Nanobody mutations at the interface with the toxin RelE

The starting design is a nanobody modelled with CDR2 along the edge of a target strand and CDR3 against the neighbouring helices. The target is the bacterial addiction module toxin RelE.

Target sequence: MAWRVEYSAAALKTLRRLDPPIQRRITSFIETRVVDDPRHVGKAMRGDQRAWRYRVGNFRLICDIHDASRTVFVVRIGDRKEVYR

Starting nanobody: QVQLVESGGGLVQAGGSLRLSCAASGYLSSISVMGWYRQAPGKERELVAGISKKQVITYYADSVKGRFTISRDNAKNTVYLQMNSLKPEDTAVYYCAATQFGFSDDPYWGQGTQVTVSS

Folding the sequences together gives this model.
């Protein structure tokens, strides 16, 4: 069964403000890399198998991986200098 | 250049279900996201759910999570909204929307279909 991705309201708000080429780069990364095997790319946060982060250019995707529903929930998208707030 | 036709609205008792459909036609090659907005009387139009062309990426407003499911049949160029456990607060005109680049603020709009949920 294929993985799916769901944006939070906060992640979507950030994504909508980005220039279209950047939006396409982020969505392409999700559709080609994350959905194949969400843990094959990116890194665990704090040693947690659910909390995950991905890097796409200057942006980081902060996610929760839900194995039972095979869904990656994008909690927020941020510039790398703002991600640790 | 893009036409969107909604159907499936109506009157339903609280706790009931409805399935909305939106058939798209025209120059669809540039459309990357389809979704549903709703507008209750005296309120601003709000994004309810969206789905990408590849059906991999979704969004749901917090108020509908777990109750509504968006899906898409690319062979028919049709997007669906399955609405379960309906509440009076879901009463609104529901609009199909299609955008060229992600979740844009300037979509093509359908004419809307009324959903009324009685207590």

Numbering runs sequentially along each chain, not by an antibody scheme. All structures and outcomes here are computed, and none has been tested at the bench.

In CDR2, binder V56 and T58 make backbone hydrogen bonds with target V5 and Y7. Binder I57 rests on target Y7, T27, I30 and E31, while binder Y59 covers Y7, S8, A9 and L12. In CDR3, F103 lies against target Y7, L12 and R16, and D105 forms a salt bridge with that arginine. From the framework, Y37 hydrogen-bonds to target R16 and K65 pairs with target E6.

Each round mutates the template, meaning the best binder so far, and is compared with it.

Round 1. I57T+F101V on the binder: predicted binding is far down against the template. Binder I57 sits among target Y7, T27, I30 and E31, and F101 only grazes target P20, Q23 and R24. The variant has no reliable pose, so its contacts cannot be read. A smaller, polar threonine plausibly fills the largely hydrophobic site poorly, though the valine may contribute. The starting design remains the template.

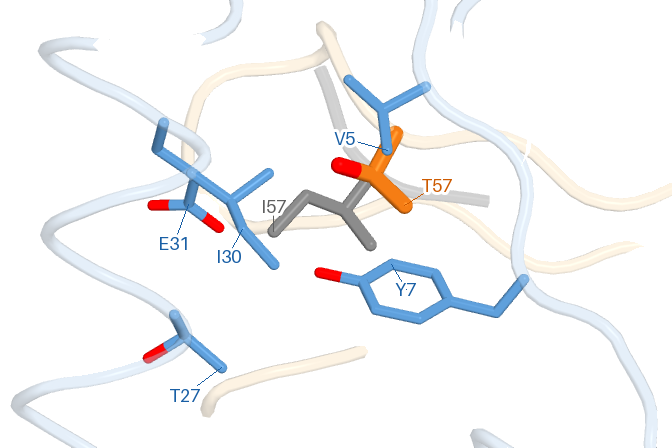
I57T beside target V5, Y7, T27, I30 and E31, with the old side chain gray, the new one orange and target residues blue. Here and below, any dashes link polar atoms that lie close in one sampled model; the text counts only contacts that most of the models share.

Round 2. I31F+Q100E leaves the binder's predicted hold on the target tighter. Neither original residue has a steady contact. The new F31 in CDR1 reaches target R24, whose long side chain offers a good surface for an aromatic ring, while E100 stays out of contact. The ring is the visible explanation, but the added negative charge could also help against this arginine-rich target. Both mutations enter the template.

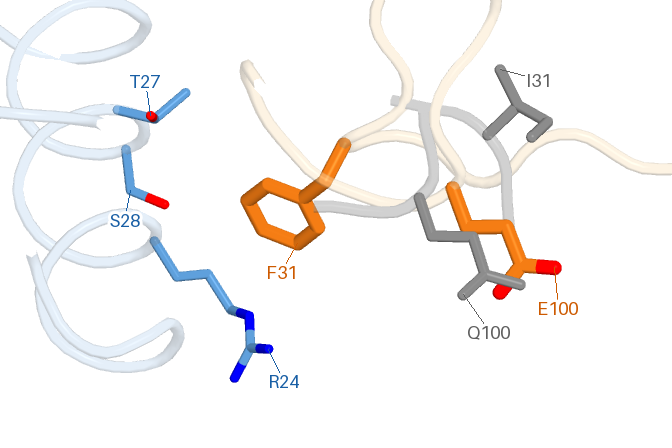
I31F+Q100E near target R24, T27 and S28, with the old binder laid onto the new pose.

Round 3. The K54R+I57K variant should bind much less tightly than the template. In the template, binder K54 forms a salt bridge with target E31, and I57 contacts Y7, I30 and E31. The variant finds no convincing placement. Arginine preserves the charge at 54, so I suspect the lysine at 57 more, since it brings a charge up against an aromatic ring and an isoleucine. Neither is kept.

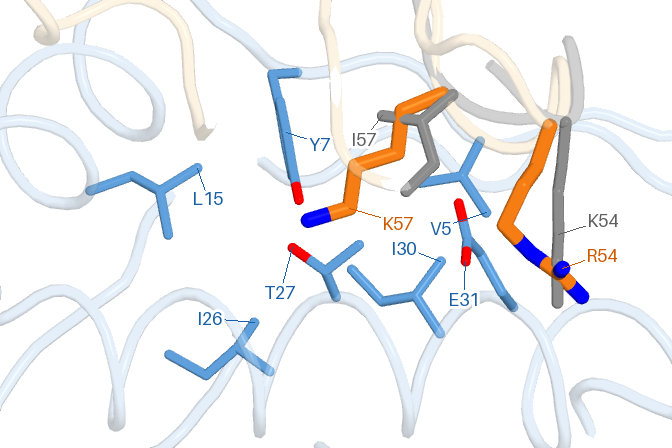
I57K+K54R near target Y7, T27, I30 and E31, with the variant laid onto the earlier pose.

Round 4. With S52L+Y59H, predicted binding drops sharply. Binder S52 only brushes target E31, whereas Y59 lies across S8, A9 and L12 at the start of a helix. The new complex is too uncertain to interpret. Histidine offers a smaller, more polar ring, and leucine may crowd the base of CDR2. The template stands.

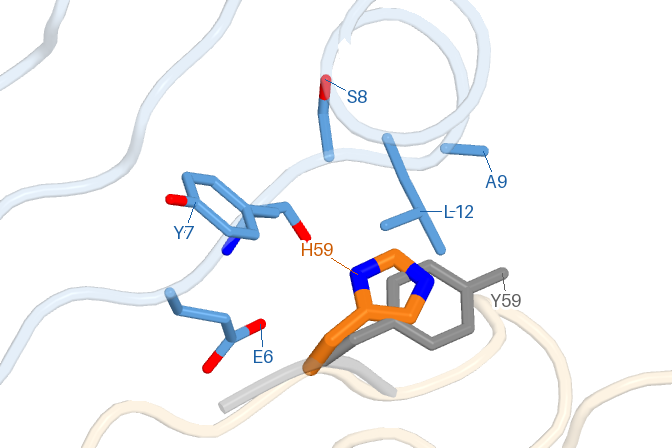
Y59H beside target Y7, S8, A9 and L12, with the variant laid onto the earlier pose.

Round 5. F101Y+G102L makes the modelled grip much looser. In this template, binder F101 rests on target P20, Q23 and R24, and G102 skims Q23. No dependable pose emerges. Tyrosine adds just a hydroxyl, but leucine puts a large side chain where there was none and restricts the backbone, which could distort CDR3. The pair is dropped.

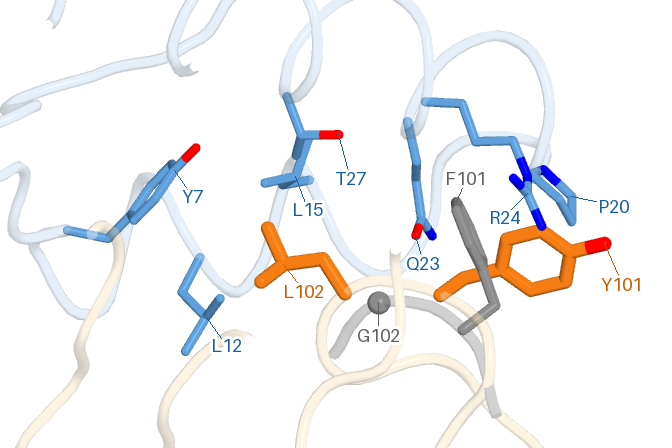
F101Y+G102L near target L15, P20, Q23, R24 and T27.

Round 6. Y59L+S104Q is expected to bind far more weakly than the template. It replaces the binder ring covering target S8, A9 and L12 and lengthens a serine that hardly reaches target R16. The model cannot place this variant with confidence. Leucine is hydrophobic but lacks tyrosine's broad, flat face, so shape may matter at 59, although S104Q could share the blame. Nothing carries forward.

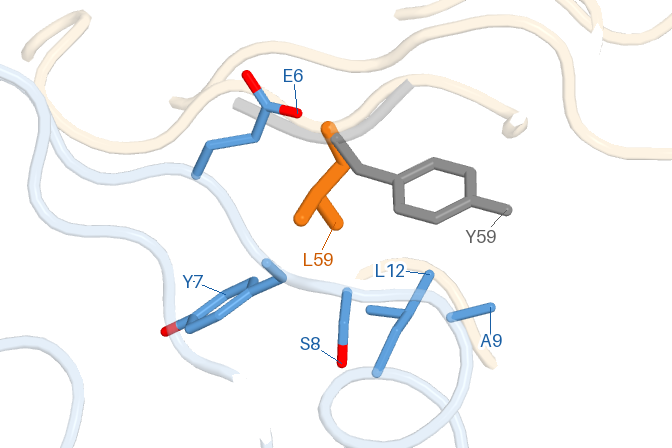
Y59L beside target Y7, S8, A9 and L12, with the variant laid onto the earlier pose.

Round 7. S52P+V56L: predicted binding falls a long way. Binder V56 pairs its backbone with target V5 and leans on V35, while S52 is only marginally in touch with E31. There is no trustworthy new pose. Proline removes a backbone hydrogen-bond donor, and leucine gives up valine's strand-friendly beta branching, so either could disturb CDR2. The template is unchanged.

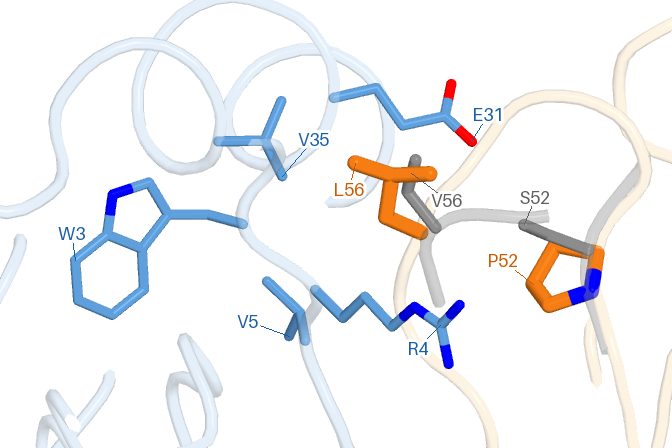
V56L+S52P near target W3, V5, E31 and V35, with the variant laid onto the earlier pose.

Round 8. T58F alone loosens the predicted hold a great deal. Binder T58 makes backbone hydrogen bonds to target V5 and Y7, but F58 merely grazes R4. The binder shifts, its V56 loses both V5 and V35, and its I57 leaves Y7. The bulky ring appears incompatible with the strand pairing, which shows that a side chain can matter even where the backbone makes the bonds. T58 stays.

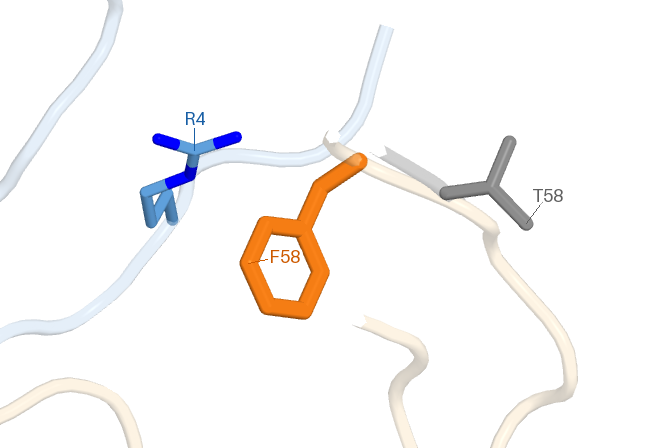
T58F beside target R4, with the old binder laid onto the new pose.

Round 9. The T58V+G102S variant should bind much less well than the template. Binder V58 keeps the backbone bonds to target V5 and Y7 and adds contact with R4 and E6. S102 skims target Q23 just as glycine does. These contacts do not explain the loss. Removing threonine's hydroxyl beside charged residues, or glycine's flexibility, might be responsible. Both mutations are discarded.

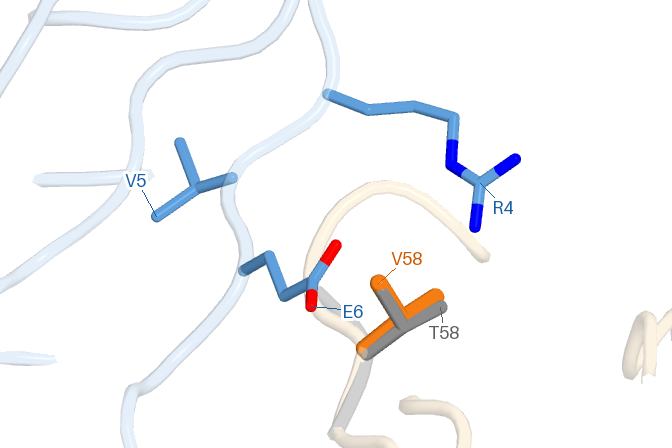
T58V beside target R4, V5 and E6.

Round 10. K54R+F101M on the binder: predicted binding is down, though not drastically. R54 still touches target E31 but lacks the salt bridge that K54 makes, so equal charge does not guarantee the same pairing. M101 keeps target P20 and R24 but loses the contact F101 has with Q23. Either loss could account for the result, and the template stays.

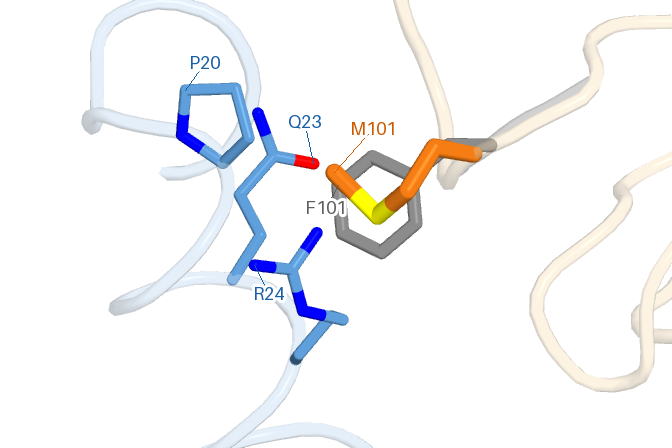
F101M beside target P20, Q23 and R24.

Round 11. G102I+F103R leaves the computed hold far looser. Binder F103 sits on target Y7 and L12, with G102 just reaching Q23, and the variant has no credible pose. Arginine brings a positive charge to a hydrophobic patch near target R16, while isoleucine stiffens and enlarges the preceding position. Both are plausible liabilities, and neither is retained.

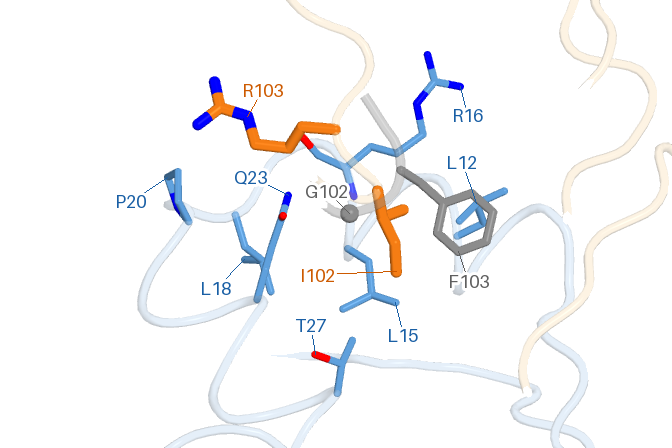
F103R+G102I near target L12, L15, R16 and Q23.

Round 12. Y59L+G102E should bind far less tightly than the template. The binder again gives up the ring over target S8, A9 and L12, now with a glutamate replacing the glycine near target Q23. Its placement is unresolved. Y59L has now lost with two different partners, which raises suspicion of it without isolating it. The template holds.

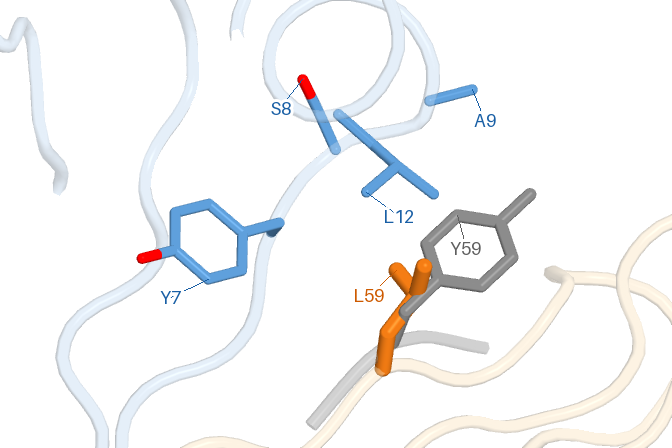
Y59L beside target Y7, S8, A9 and L12.

Round 13. For F101Y+G102I, predicted binding is steeply down. The template's F101 contacts target P20, Q23 and R24, and its G102 lightly meets Q23, but the variant yields no firm pose. As in round 5, the loop may have no room for a branched side chain at 102. Both rounds include F101Y, however, so the hydroxyl remains a suspect. This pair is also set aside.

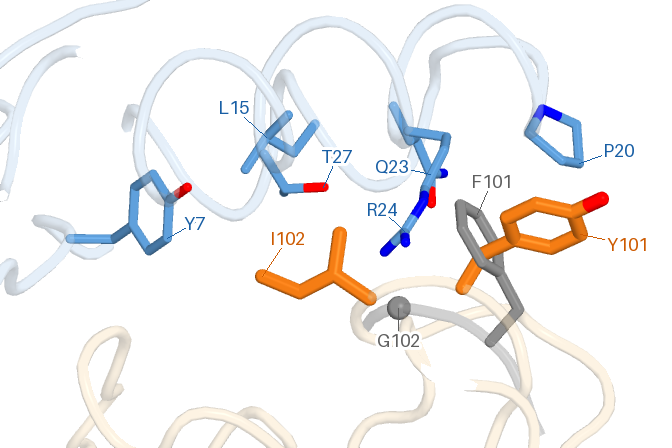
F101Y+G102I near target L15, P20, Q23, R24 and T27.

Round 14. F103W tightens the binder's predicted hold. Tryptophan keeps phenylalanine's contacts with target Y7 and L12, extends to L15, and hydrogen-bonds to Q23 through its backbone. Binder D105 also comes to rest against target R16. As the only mutation, it earns the credit, probably because the larger ring system covers this hydrophobic patch more fully. W103 joins the template.

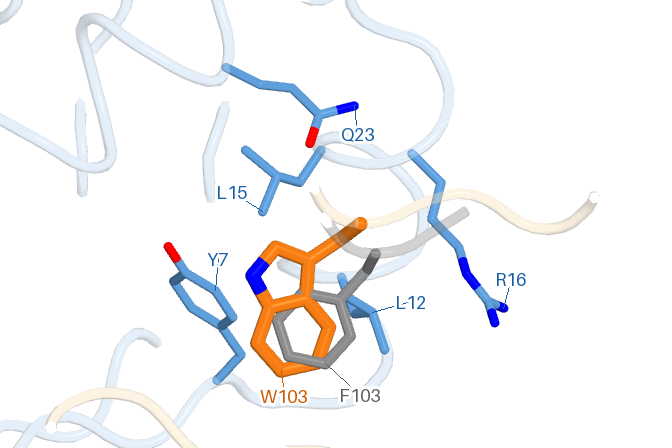
F103W among target Y7, L12, L15, R16 and Q23.

Round 15. The K54R+T58S variant should bind much more weakly than the new template. Binder R54 touches target E31 as the lysine does, and S58 preserves the backbone bonds to V5 and Y7, so the contacts offer no explanation. Serine lacks the beta branching that may steady the strand, but K54R has also appeared in two earlier losses. Neither is adopted.

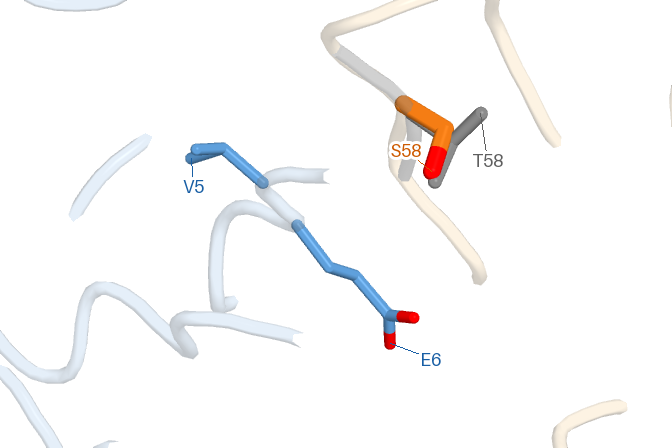
T58S beside target V5 and E6.

Round 16. Y59G+W103F: predicted binding is far below the template's. Where binder Y59 covers target S8, A9 and L12, glycine scarcely reaches Y7 and L12. F103 retains tryptophan's contacts, including L15 and Q23, so those are not unique to the larger ring. It also touches target R16, which binder D105 leaves, and binder F101 gains R24. Stripping the side chain from 59 looks like the main cost, though undoing round 14 probably adds to it. Y59 and W103 stay.

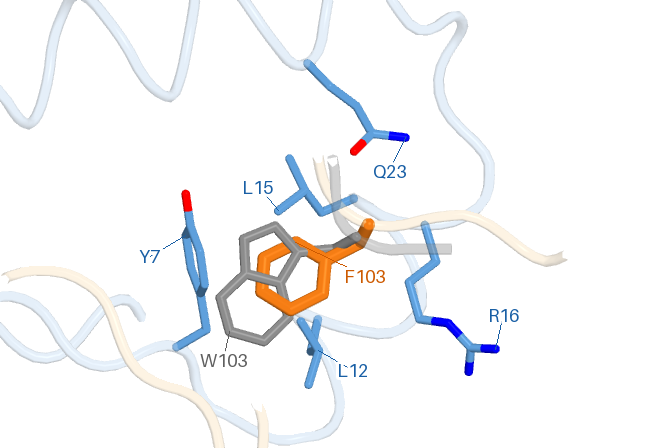
W103F among target Y7, L12, L15, R16 and Q23.

Round 17. Q55G+D105G leaves the modelled hold tighter. Binder position 55 has no steady contact before or after, and G105 gives up the aspartate's contact with target R16. The gains come nearby: the backbone of binder W103 hydrogen-bonds to R16, and binder S104 rests on R16 and hydrogen-bonds to target Q23. Meanwhile binder I57 loses target E31, and binder K65 loses its salt bridge with E6. The glycines may let the loops settle more favorably, but their effects cannot be separated. Both go into the template.

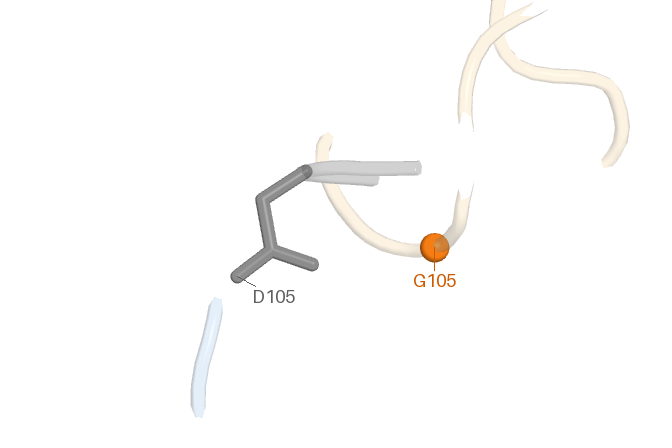
D105G, with the old binder laid onto the new pose and no target residue close enough to be drawn.

Round 18. Y59L+G102D is predicted to bind much less tightly than the template. Once more, binder Y59 starts on target S8, A9 and L12 and G102 at the edge of Q23, and the variant has no well-defined pose. Reduced coverage at 59 and a charged, less flexible residue at 102 could both contribute. The template is kept.

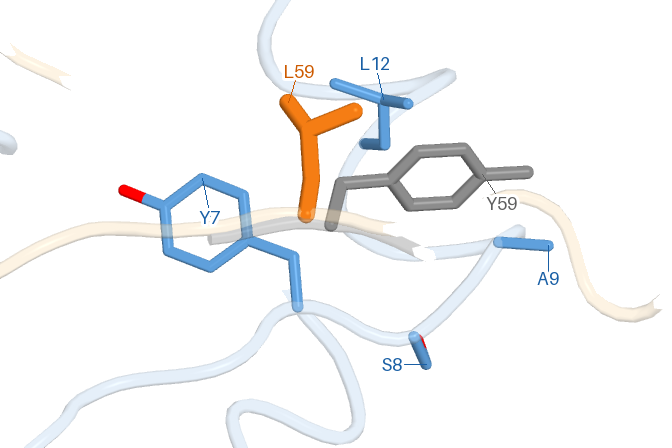
Y59L beside target Y7, S8, A9 and L12.

Round 19. V56M+W103Q on the binder: predicted binding is heavily down. Binder V56 pairs with target V5 and touches V35, while W103 covers Y7, L12 and L15 and bonds through its backbone to R16 and Q23. The variant cannot be placed reliably. Polar glutamine is probably a poor substitute on that hydrophobic patch, and methionine may support the strand less well than valine. Both are rejected.

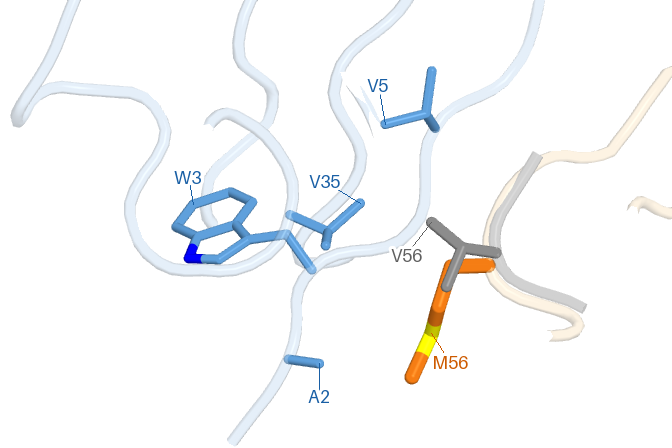
V56M near target A2, W3, V5 and V35.

The best design overall comes from round 17 and carries I31F+Q55G+Q100E+F103W+D105G. Its interface is modelled with confidence, and its predicted binding is far better than the starting design's.

Final nanobody: QVQLVESGGGLVQAGGSLRLSCAASGYLSSFSVMGWYRQAPGKERELVAGISKKGVITYYADSVKGRFTISRDNAKNTVYLQMNSLKPEDTAVYYCAATEFGWSGDPYWGQGTQVTVSS

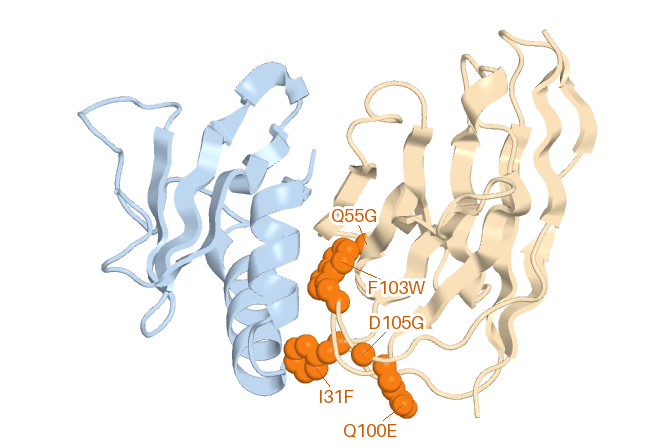
The whole final complex, with the target pale blue, the binder pale orange and side chains that differ from the start as orange spheres.

The predictions favor a binder that pairs CDR2 with the target strand at V5 and Y7 and covers the adjacent hydrophobic surface. That means compact, beta-branched V56 and T58 on the binder, I57 against target Y7, T27 and I30, the flat ring of Y59 over target S8, A9 and L12, and K54 beside target E31.

On the helical side, they favor a large aromatic at binder 103, with tryptophan ahead of phenylalanine, against target Y7, L12 and L15. Binder F31 adds contact with target R24 and T27, while the W103 backbone and S104 engage target R16 and Q23. The best design also keeps F101 and G102, has glycines at 55 and 105, and does without the starting salt bridges to target R16 and E6.

The clearest thing to avoid is a bulky ring at binder 58. The predictions also disfavor polar or charged side chains at 57 and 103, smaller ones at 59, arginine at 54, and replacements for S52, V56, F101 or G102, although that evidence comes entirely from paired mutations.